# Editing a minibinder against a PKD domain-containing protein

The target was a PKD domain-containing protein from an Actinomycetes bacterium.

Target sequence: MQFFPNPLIASVYPAKVLSIGQVALFSSNPSAHYGSARVLGRQAEVHFVPDSSGWYFSDGDTRTGSDASKSFDRAGVFQVSAFVDYSVRYRLLGETSWQRVPGKLTVASNTLEILVSATGIKDDKASKAGLLVGQDCIQNPGSFGCDT

Starting binder sequence: MSEQMRKIMELFMELFKKYPGSGILYLHDDEVAVFVVFRPDGSAVVEVYELDKDGNYILIKRN

In silico complex, binder last:
Amino acid sequence: MQFFPNPLIASVYPAKVLSIGQVALFSSNPSAHYGSARVLGRQAEVHFVPDSSGWYFSDGDTRTGSDASKSFDRAGVFQVSAFVDYSVRYRLLGETSWQRVPGKLTVASNTLEILVSATGIKDDKASKAGLLVGQDCIQNPGSFGCDT
Amino acid sequence: MSEQMRKIMELFMELFKKYPGSGILYLHDDEVAVFVVFRPDGSAVVEVYELDKDGNYILIKRN
Repeated sequence: MQFFPNPLIASVYPAKVLSIGQVALFSSNPSAHYGSARVLGRQAEVHFVPDSSGWYFSDGDTRTGSDASKSFDRAGVFQVSAFVDYSVRYRLLGETSWQRVPGKLTVASNTLEILVSATGIKDDKASKAGLLVGQDCIQNPGSFGCDT
Repeated sequence: MSEQMRKIMELFMELFKKYPGSGILYLHDDEVAVFVVFRPDGSAVVEVYELDKDGNYILIKRN
């Protein structure tokens, strides 16, 4: 007897392209919900309740919970998925009592592909621009951008 | 993450490479893993794996 909850959706902020050391936020947001199934030839309402959740990262790292903060310490392409463990119960059509399904049901999310760049383009450009302005102000007082 | 969960996630990622598209892994009570991919023609690829006594998931059914 098998039950199929709604898909678990994984997302990342700020982007799927990151710098080494840049912290990204991974979110899955599992929720309790209802579905339907046939149980021994009868129509049933099914109730899925999240008990626990977590994250798997292809670099071998893991997290618990629906949200995770993570950075990568080397460049590369990494795969990331969330998972959720559901408790499951069903109620046959025309009945008021719920029946618990023993055990748990685990669902893995979509796989995110994360590209991690060694260049650090966003931070390096901002720091470089700020550093150049600061050094220019030391060597060339009064130049454009020397206010602070 | 348990060692068993790590093994099933590795299987999932190999299956995702084999069947590109929207794929979902369902693990019923750590004993049965069901991988479902929906094709554009409306059909589904379904593979069912069962945990053996050595802790490995073995393909037992494919539609």

All structures and effects on binding described here came from computer prediction, not from experiment.

## 1. M5→R and L25→H

With M5→R and L25→H, predicted binding was weaker than for the starting design. Binder M5, in the helix, had rested on target F83 and T106, while L25, in the first strand, had made a backbone hydrogen bond to target A108. The candidate could not be placed reliably, perhaps because polar side chains suited these largely nonpolar contacts poorly.

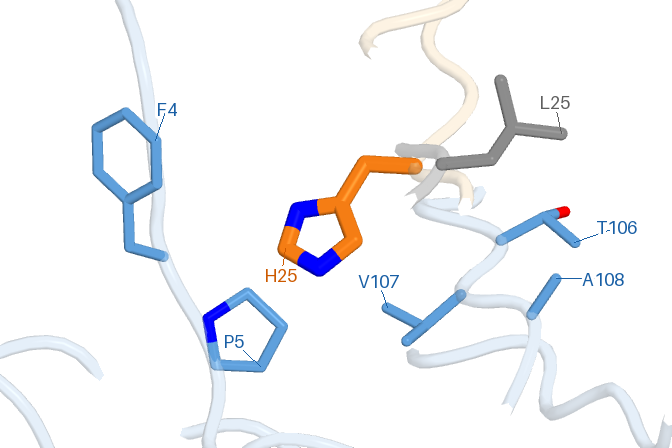
L25→H near target T106, V107 and A108, with the old side chain gray, the new one orange and target residues blue. The close-ups each come from a single predicted structure, whose polar contacts are dashed; the text goes by what most predictions agree on, which may be fewer bonds.

## 2. M5→F and F12→L

The helix edits M5→F and F12→L gave a poorer predicted binder. They put a rigid ring where methionine had met target F83 and T106, and shrank the side chain over target A108. Both kept their hydrophobic character, yet no dependable binding mode emerged.

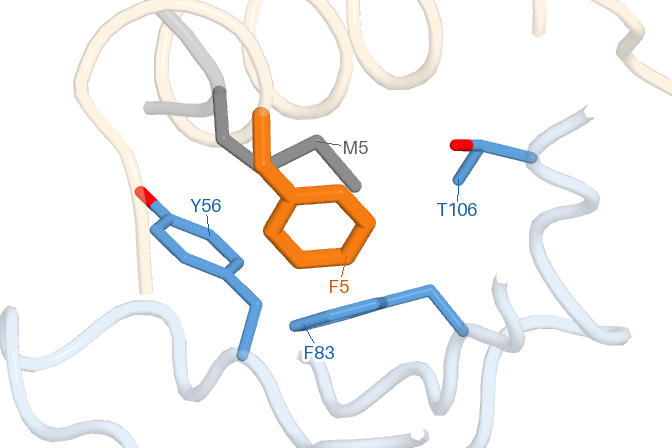
M5→F, overlaid on the earlier pose, near target Y56, F83 and T106.

## 3. F12→Y and M13→L

Combining F12→Y with M13→L was predicted to be damaging. Binder F12 had covered target A108, and M13 had lain against target Y56 and Q79. The new pose was uncertain, so contacts could not explain the cost of these conservative edits.

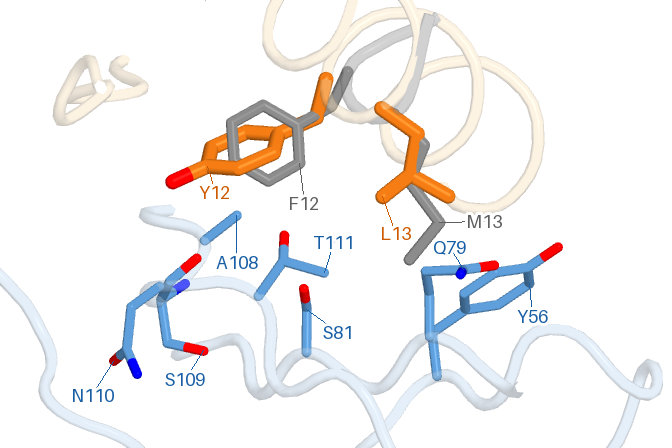
F12→Y and M13→L, superimposed on the earlier pose, near target Y56, Q79 and A108.

## 4. Y26→W and D29→L

The candidate carrying Y26→W and D29→L was expected to be a weaker binder. Binder Y26 had nestled against target F4, P5 and V107, and D29 had formed a backbone hydrogen bond with target K104. Tryptophan may have been too bulky, but there was no trustworthy pose to check.

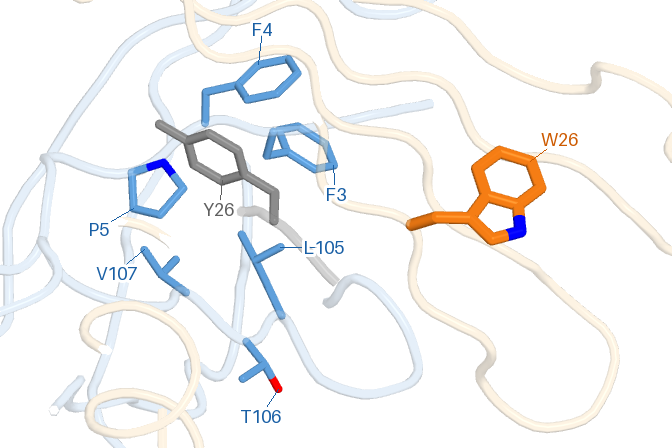
Y26→W, laid onto the earlier pose, near target F4, P5 and V107.

## 5. E10→L and D30→S

Predicted binding was weaker after E10→L and D30→S. Binder E10 had only grazed target Y56, whereas D30 had formed a salt bridge with target K104. Removing that charge was a plausible cause, although the candidate's placement was unresolved.

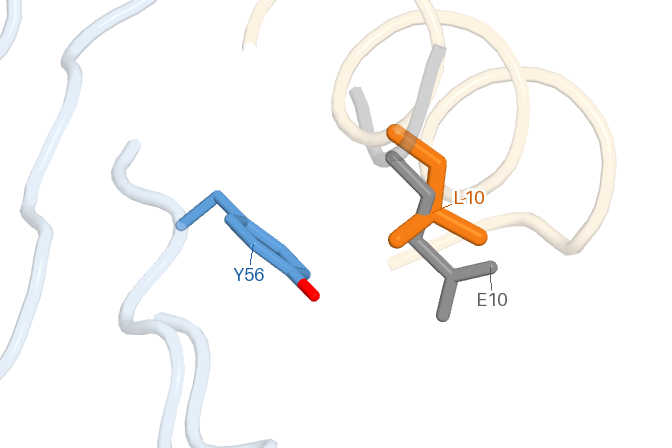
E10→L, overlaid on the earlier pose, beside target Y56.

## 6. H28→R and V32→Q

Together, H28→R and V32→Q made a poorer predicted binder. Binder H28 had sat against target Q2, F3 and L105, with V32 brushing target Q2. That partly nonpolar setting may have offered arginine little, but the complex was too uncertain to tell.

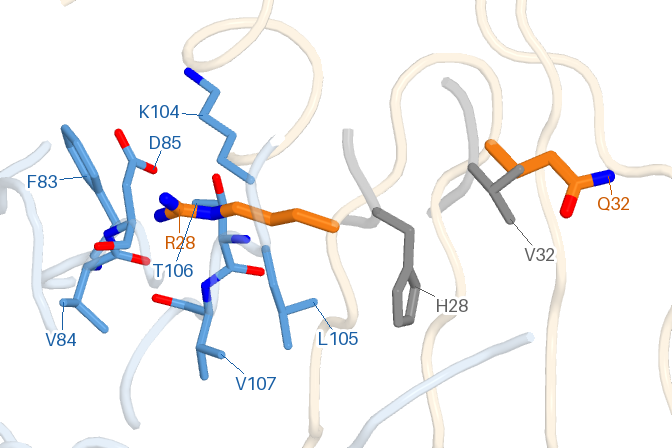
H28→R and V32→Q, superimposed on the earlier pose, near target D85, K104 and L105.

## 7. F16→R

On its own, F16→R was predicted to be damaging. Binder F16, in the helix, had no consistent contact with the target, and the candidate lacked a reliable pose, so contacts did not explain the result. The starting sequence remained the working design.

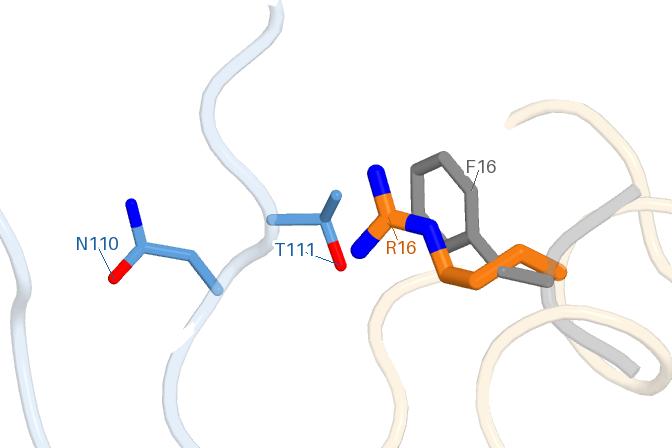
F16→R, laid onto the earlier pose, near target N110 and T111.

## 8. L25→V and Y26→A

With L25→V and Y26→A, predicted binding was far stronger, and the candidate became the working design.

The binder shifted on the target. Its residue 25 gave up the backbone bond to target A108 and, as valine, leaned on target L105. Residue 26 lost its ring contacts with target F4, P5 and V107, but took over from binder L27 the backbone hydrogen bond to target T106. In the helix, M9 moved onto target F83, F12 onto T106 and F16 onto A108.

The strand appeared to have slipped by one residue. Because neighboring side chains point to opposite faces of a strand, such a slip changes which ones meet each target patch. The smaller residues may have allowed this, though neither edit was tested alone.

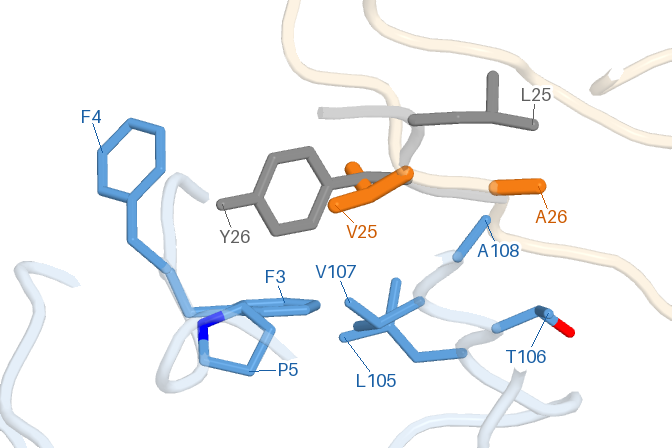
L25→V and Y26→A beside target L105, T106, V107 and A108.

## 9. H28→R

This time H28→R was predicted to be advantageous, and it was carried forward. In the shifted pose, binder H28 had hydrogen-bonded to target D85 and T106 and paired its backbone with target K104. Arginine kept the bonds to T106 and K104 and formed a salt bridge with D85. Its positive charge probably complemented the aspartate better than a mostly neutral histidine could. Candidate 6 had tried the same edit, but with V32→Q and before the shift.

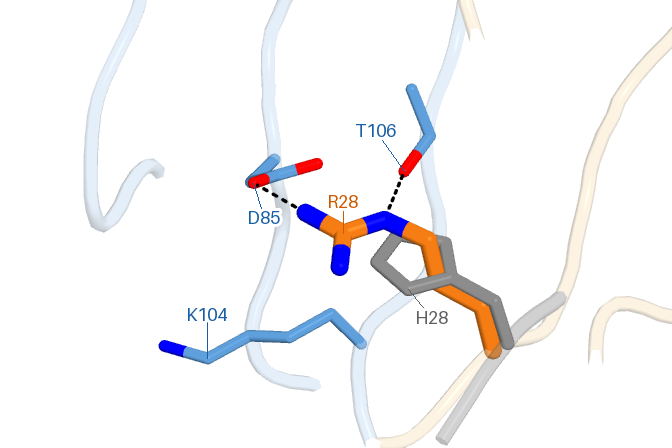
H28→R with target D85, K104 and T106.

## 10. F16→R and G23→Y

The candidate with F16→R and G23→Y was expected to be a stronger binder and became the working design.

Binder F16 had simply rested on target A108. Arginine instead hydrogen-bonded to target T111 and the backbone of A108 and S109, partners it may have been unable to use in candidate 7. Binder G23, in the first strand, had made no lasting contact. Tyrosine there settled against target F4, P7 and V107 and hydrogen-bonded to the backbone of P5 and N6, suiting a site with both nonpolar and polar groups. Binder R6 also gained contacts with target Y56, G60 and the F57 backbone. The gain could not be assigned to either edit alone.

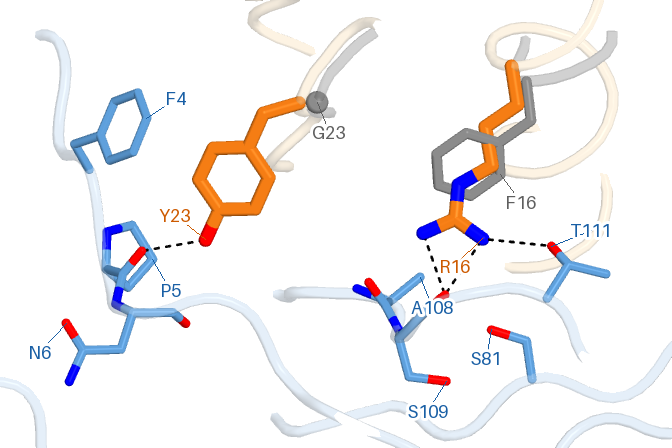
F16→R and G23→Y with target F4, P5, N6, A108, S109 and T111.

## 11. F12→Q and R28→F

The pair F12→Q and R28→F was predicted to be severely damaging. Binder F12 had spanned target T106, V107 and A108, and R28 had supplied the salt bridge to target D85. No credible pose remained, probably because the edits reversed the chemistry at both sites, making a hydrophobic contact polar and a charged one hydrophobic.

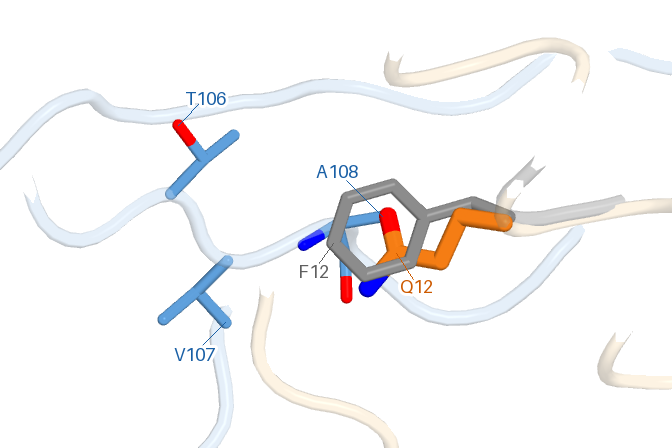
F12→Q, overlaid on the earlier pose, near target T106, V107 and A108.

## 12. F12→S and L27→V

Introducing F12→S and L27→V produced a poorer predicted binder. Serine only skimmed target A108, where phenylalanine had covered T106 through A108. Valine kept leucine's contact with target L105 but no longer reached V101. Despite a new backbone bond between binder I24 and target A108, the shorter side chains seemed to leave too much surface uncovered.

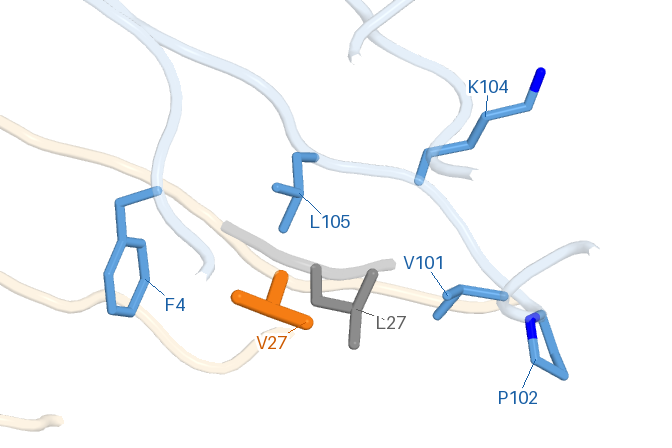
L27→V near target V101 and L105.

## 13. A26→T and L27→D

Predicted binding was weaker with A26→T and L27→D. Threonine preserved the backbone bond to target T106 and added a side-chain contact there. Aspartate, however, hardly met target P102, K104 and L105, whereas leucine had fitted against V101 and L105. A charge on this hydrophobic patch was the likelier problem.

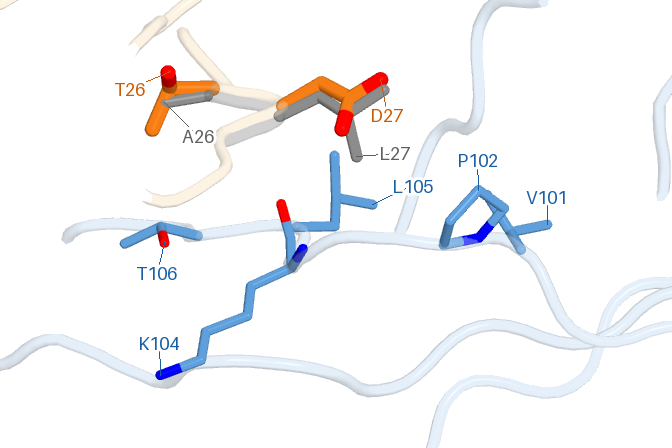
A26→T and L27→D near target V101, L105 and T106.

## 14. R6→Y and M9→P

The candidate bearing R6→Y and M9→P was expected to be a much weaker binder. Tyrosine lost arginine's contacts with target Y56, G60 and the F57 backbone. Proline still met target Y56 and F83, but not S81 or A108 as methionine had. Lacking a backbone NH, it may also have distorted the helix.

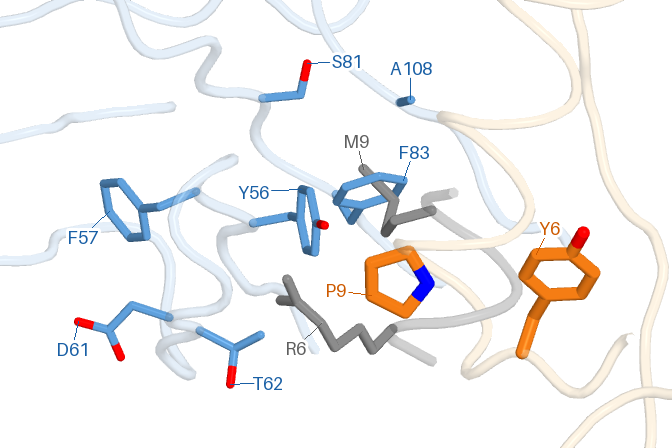
R6→Y and M9→P near target Y56, F57, S81, F83 and A108.

## 15. M13→I and F38→V

M13→I and F38→V were predicted to be tolerated, with about the same binding, and were not carried forward. Isoleucine kept target Y56 but lost S81, while valine, in the second strand, kept target F4 but lost Q2. Binder M1 gained target Y56 and binder V36 gained target F4, which may have compensated.

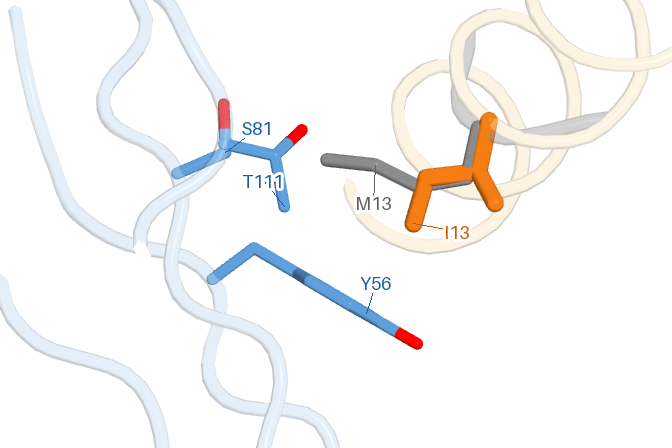
M13→I near target Y56 and S81.

## 16. F38→W

Predicted binding was essentially unchanged by F38→W, and the working design kept phenylalanine. Tryptophan met the same target residues, Q2 and F4, so its larger ring apparently added nothing useful.

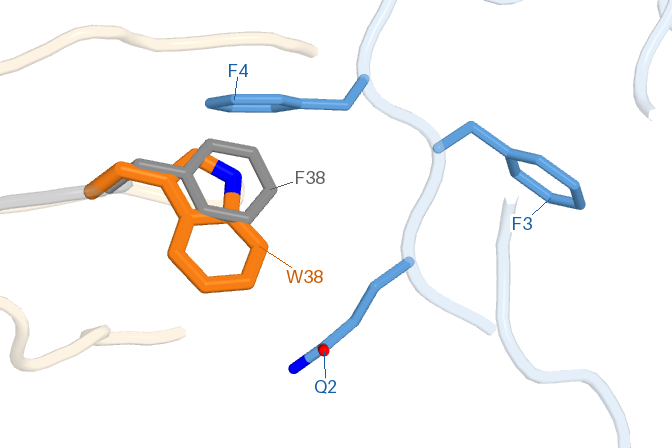
F38→W beside target Q2, F3 and F4.

## 17. F12→L

The single edit F12→L gave a poorer predicted binder. Leucine made only glancing contact with target A108, in place of the ring's spread across T106, V107 and A108. Binder R6 also lost its hold on target Y56, F57 and G60. Hydrophobicity alone seemed insufficient at binder position 12, where the broad ring may have helped seat the helix.

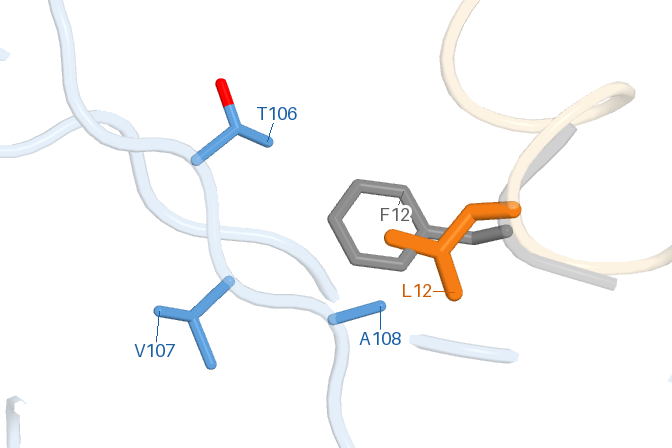
F12→L near target T106, V107 and A108.

## 18. M9→E and R16→K

M9→E with R16→K was predicted to be damaging. Glutamate lost methionine's contacts with target S81 and A108 and set a charge against Y56 and F83, probably an unfavorable match. Lysine kept the hydrogen bonds to target S109 and T111 but exchanged the one to A108 for one to S81. The two effects could not be separated.

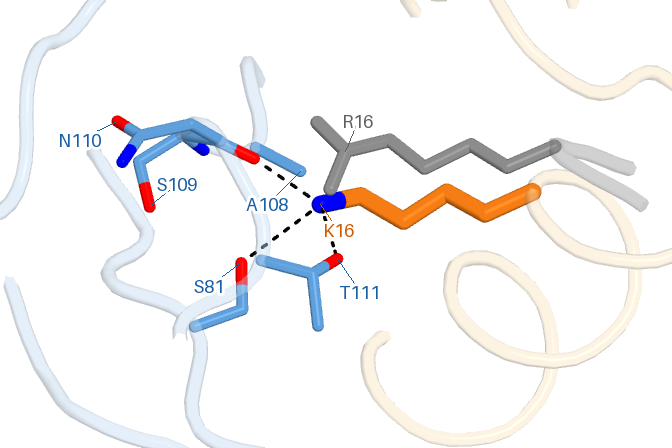
R16→K near target S81, A108, S109 and T111.

## 19. R16→F and Y23→K

After R16→F and Y23→K, predicted binding was weaker. Phenylalanine returned to target A108 but could not make arginine's hydrogen bonds. Lysine found no stable partner where tyrosine had engaged target F4 through P7 and V107. The loss was consistent with candidate 10, although again both positions changed together.

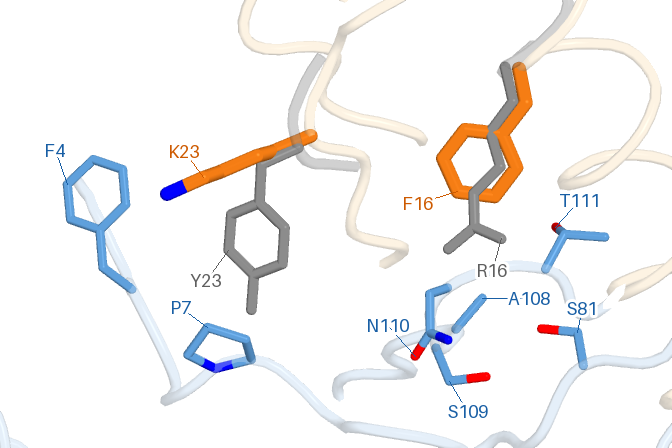
R16→F and Y23→K near target F4, P7, A108, S109 and T111.

## What the predictions favored

Candidate 10 was the best design overall, carrying F16→R, G23→Y, L25→V, Y26→A and H28→R. It was a far better predicted binder than the starting design, and its interface was modelled with confidence.

Final binder sequence: MSEQMRKIMELFMELRKKYPGSYIVALRDDEVAVFVVFRPDGSAVVEVYELDKDGNYILIKRN

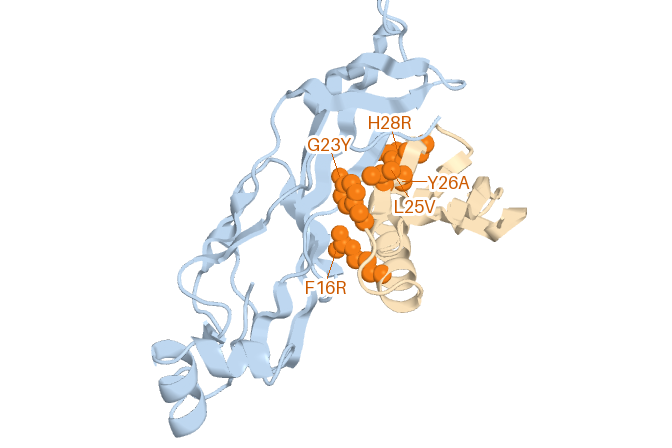
The whole final complex, with the target pale blue, the binder pale orange and side chains that differ from the start as orange spheres.

The predictions favored a binder strand paired with the target's edge, with backbone bonds from binder A26 to target T106 and from binder R28 to target K104. Along that strand they preferred tyrosine at 23 for the target's F4–P7 segment, compact residues at 25 and 26, leucine at 27 for target V101 and L105, and arginine at 28 for target D85.

In the binder's helix, they favored methionine at 9 against target Y56 and F83 and phenylalanine at 12 across target T106–A108, flanked by arginines at 6 and 16 that hydrogen-bonded to the target backbone. Binder positions 13 and 38 accepted the other hydrophobic residues tried in this pose.

The predictions argued against shrinking binder F12, placing acidic residues at 9 or 27, putting proline in the helix and replacing the interface arginines with aromatic rings. Apart from the effects at 12, 28 and 38, these preferences rested largely on paired edits, and all applied to the shifted pose.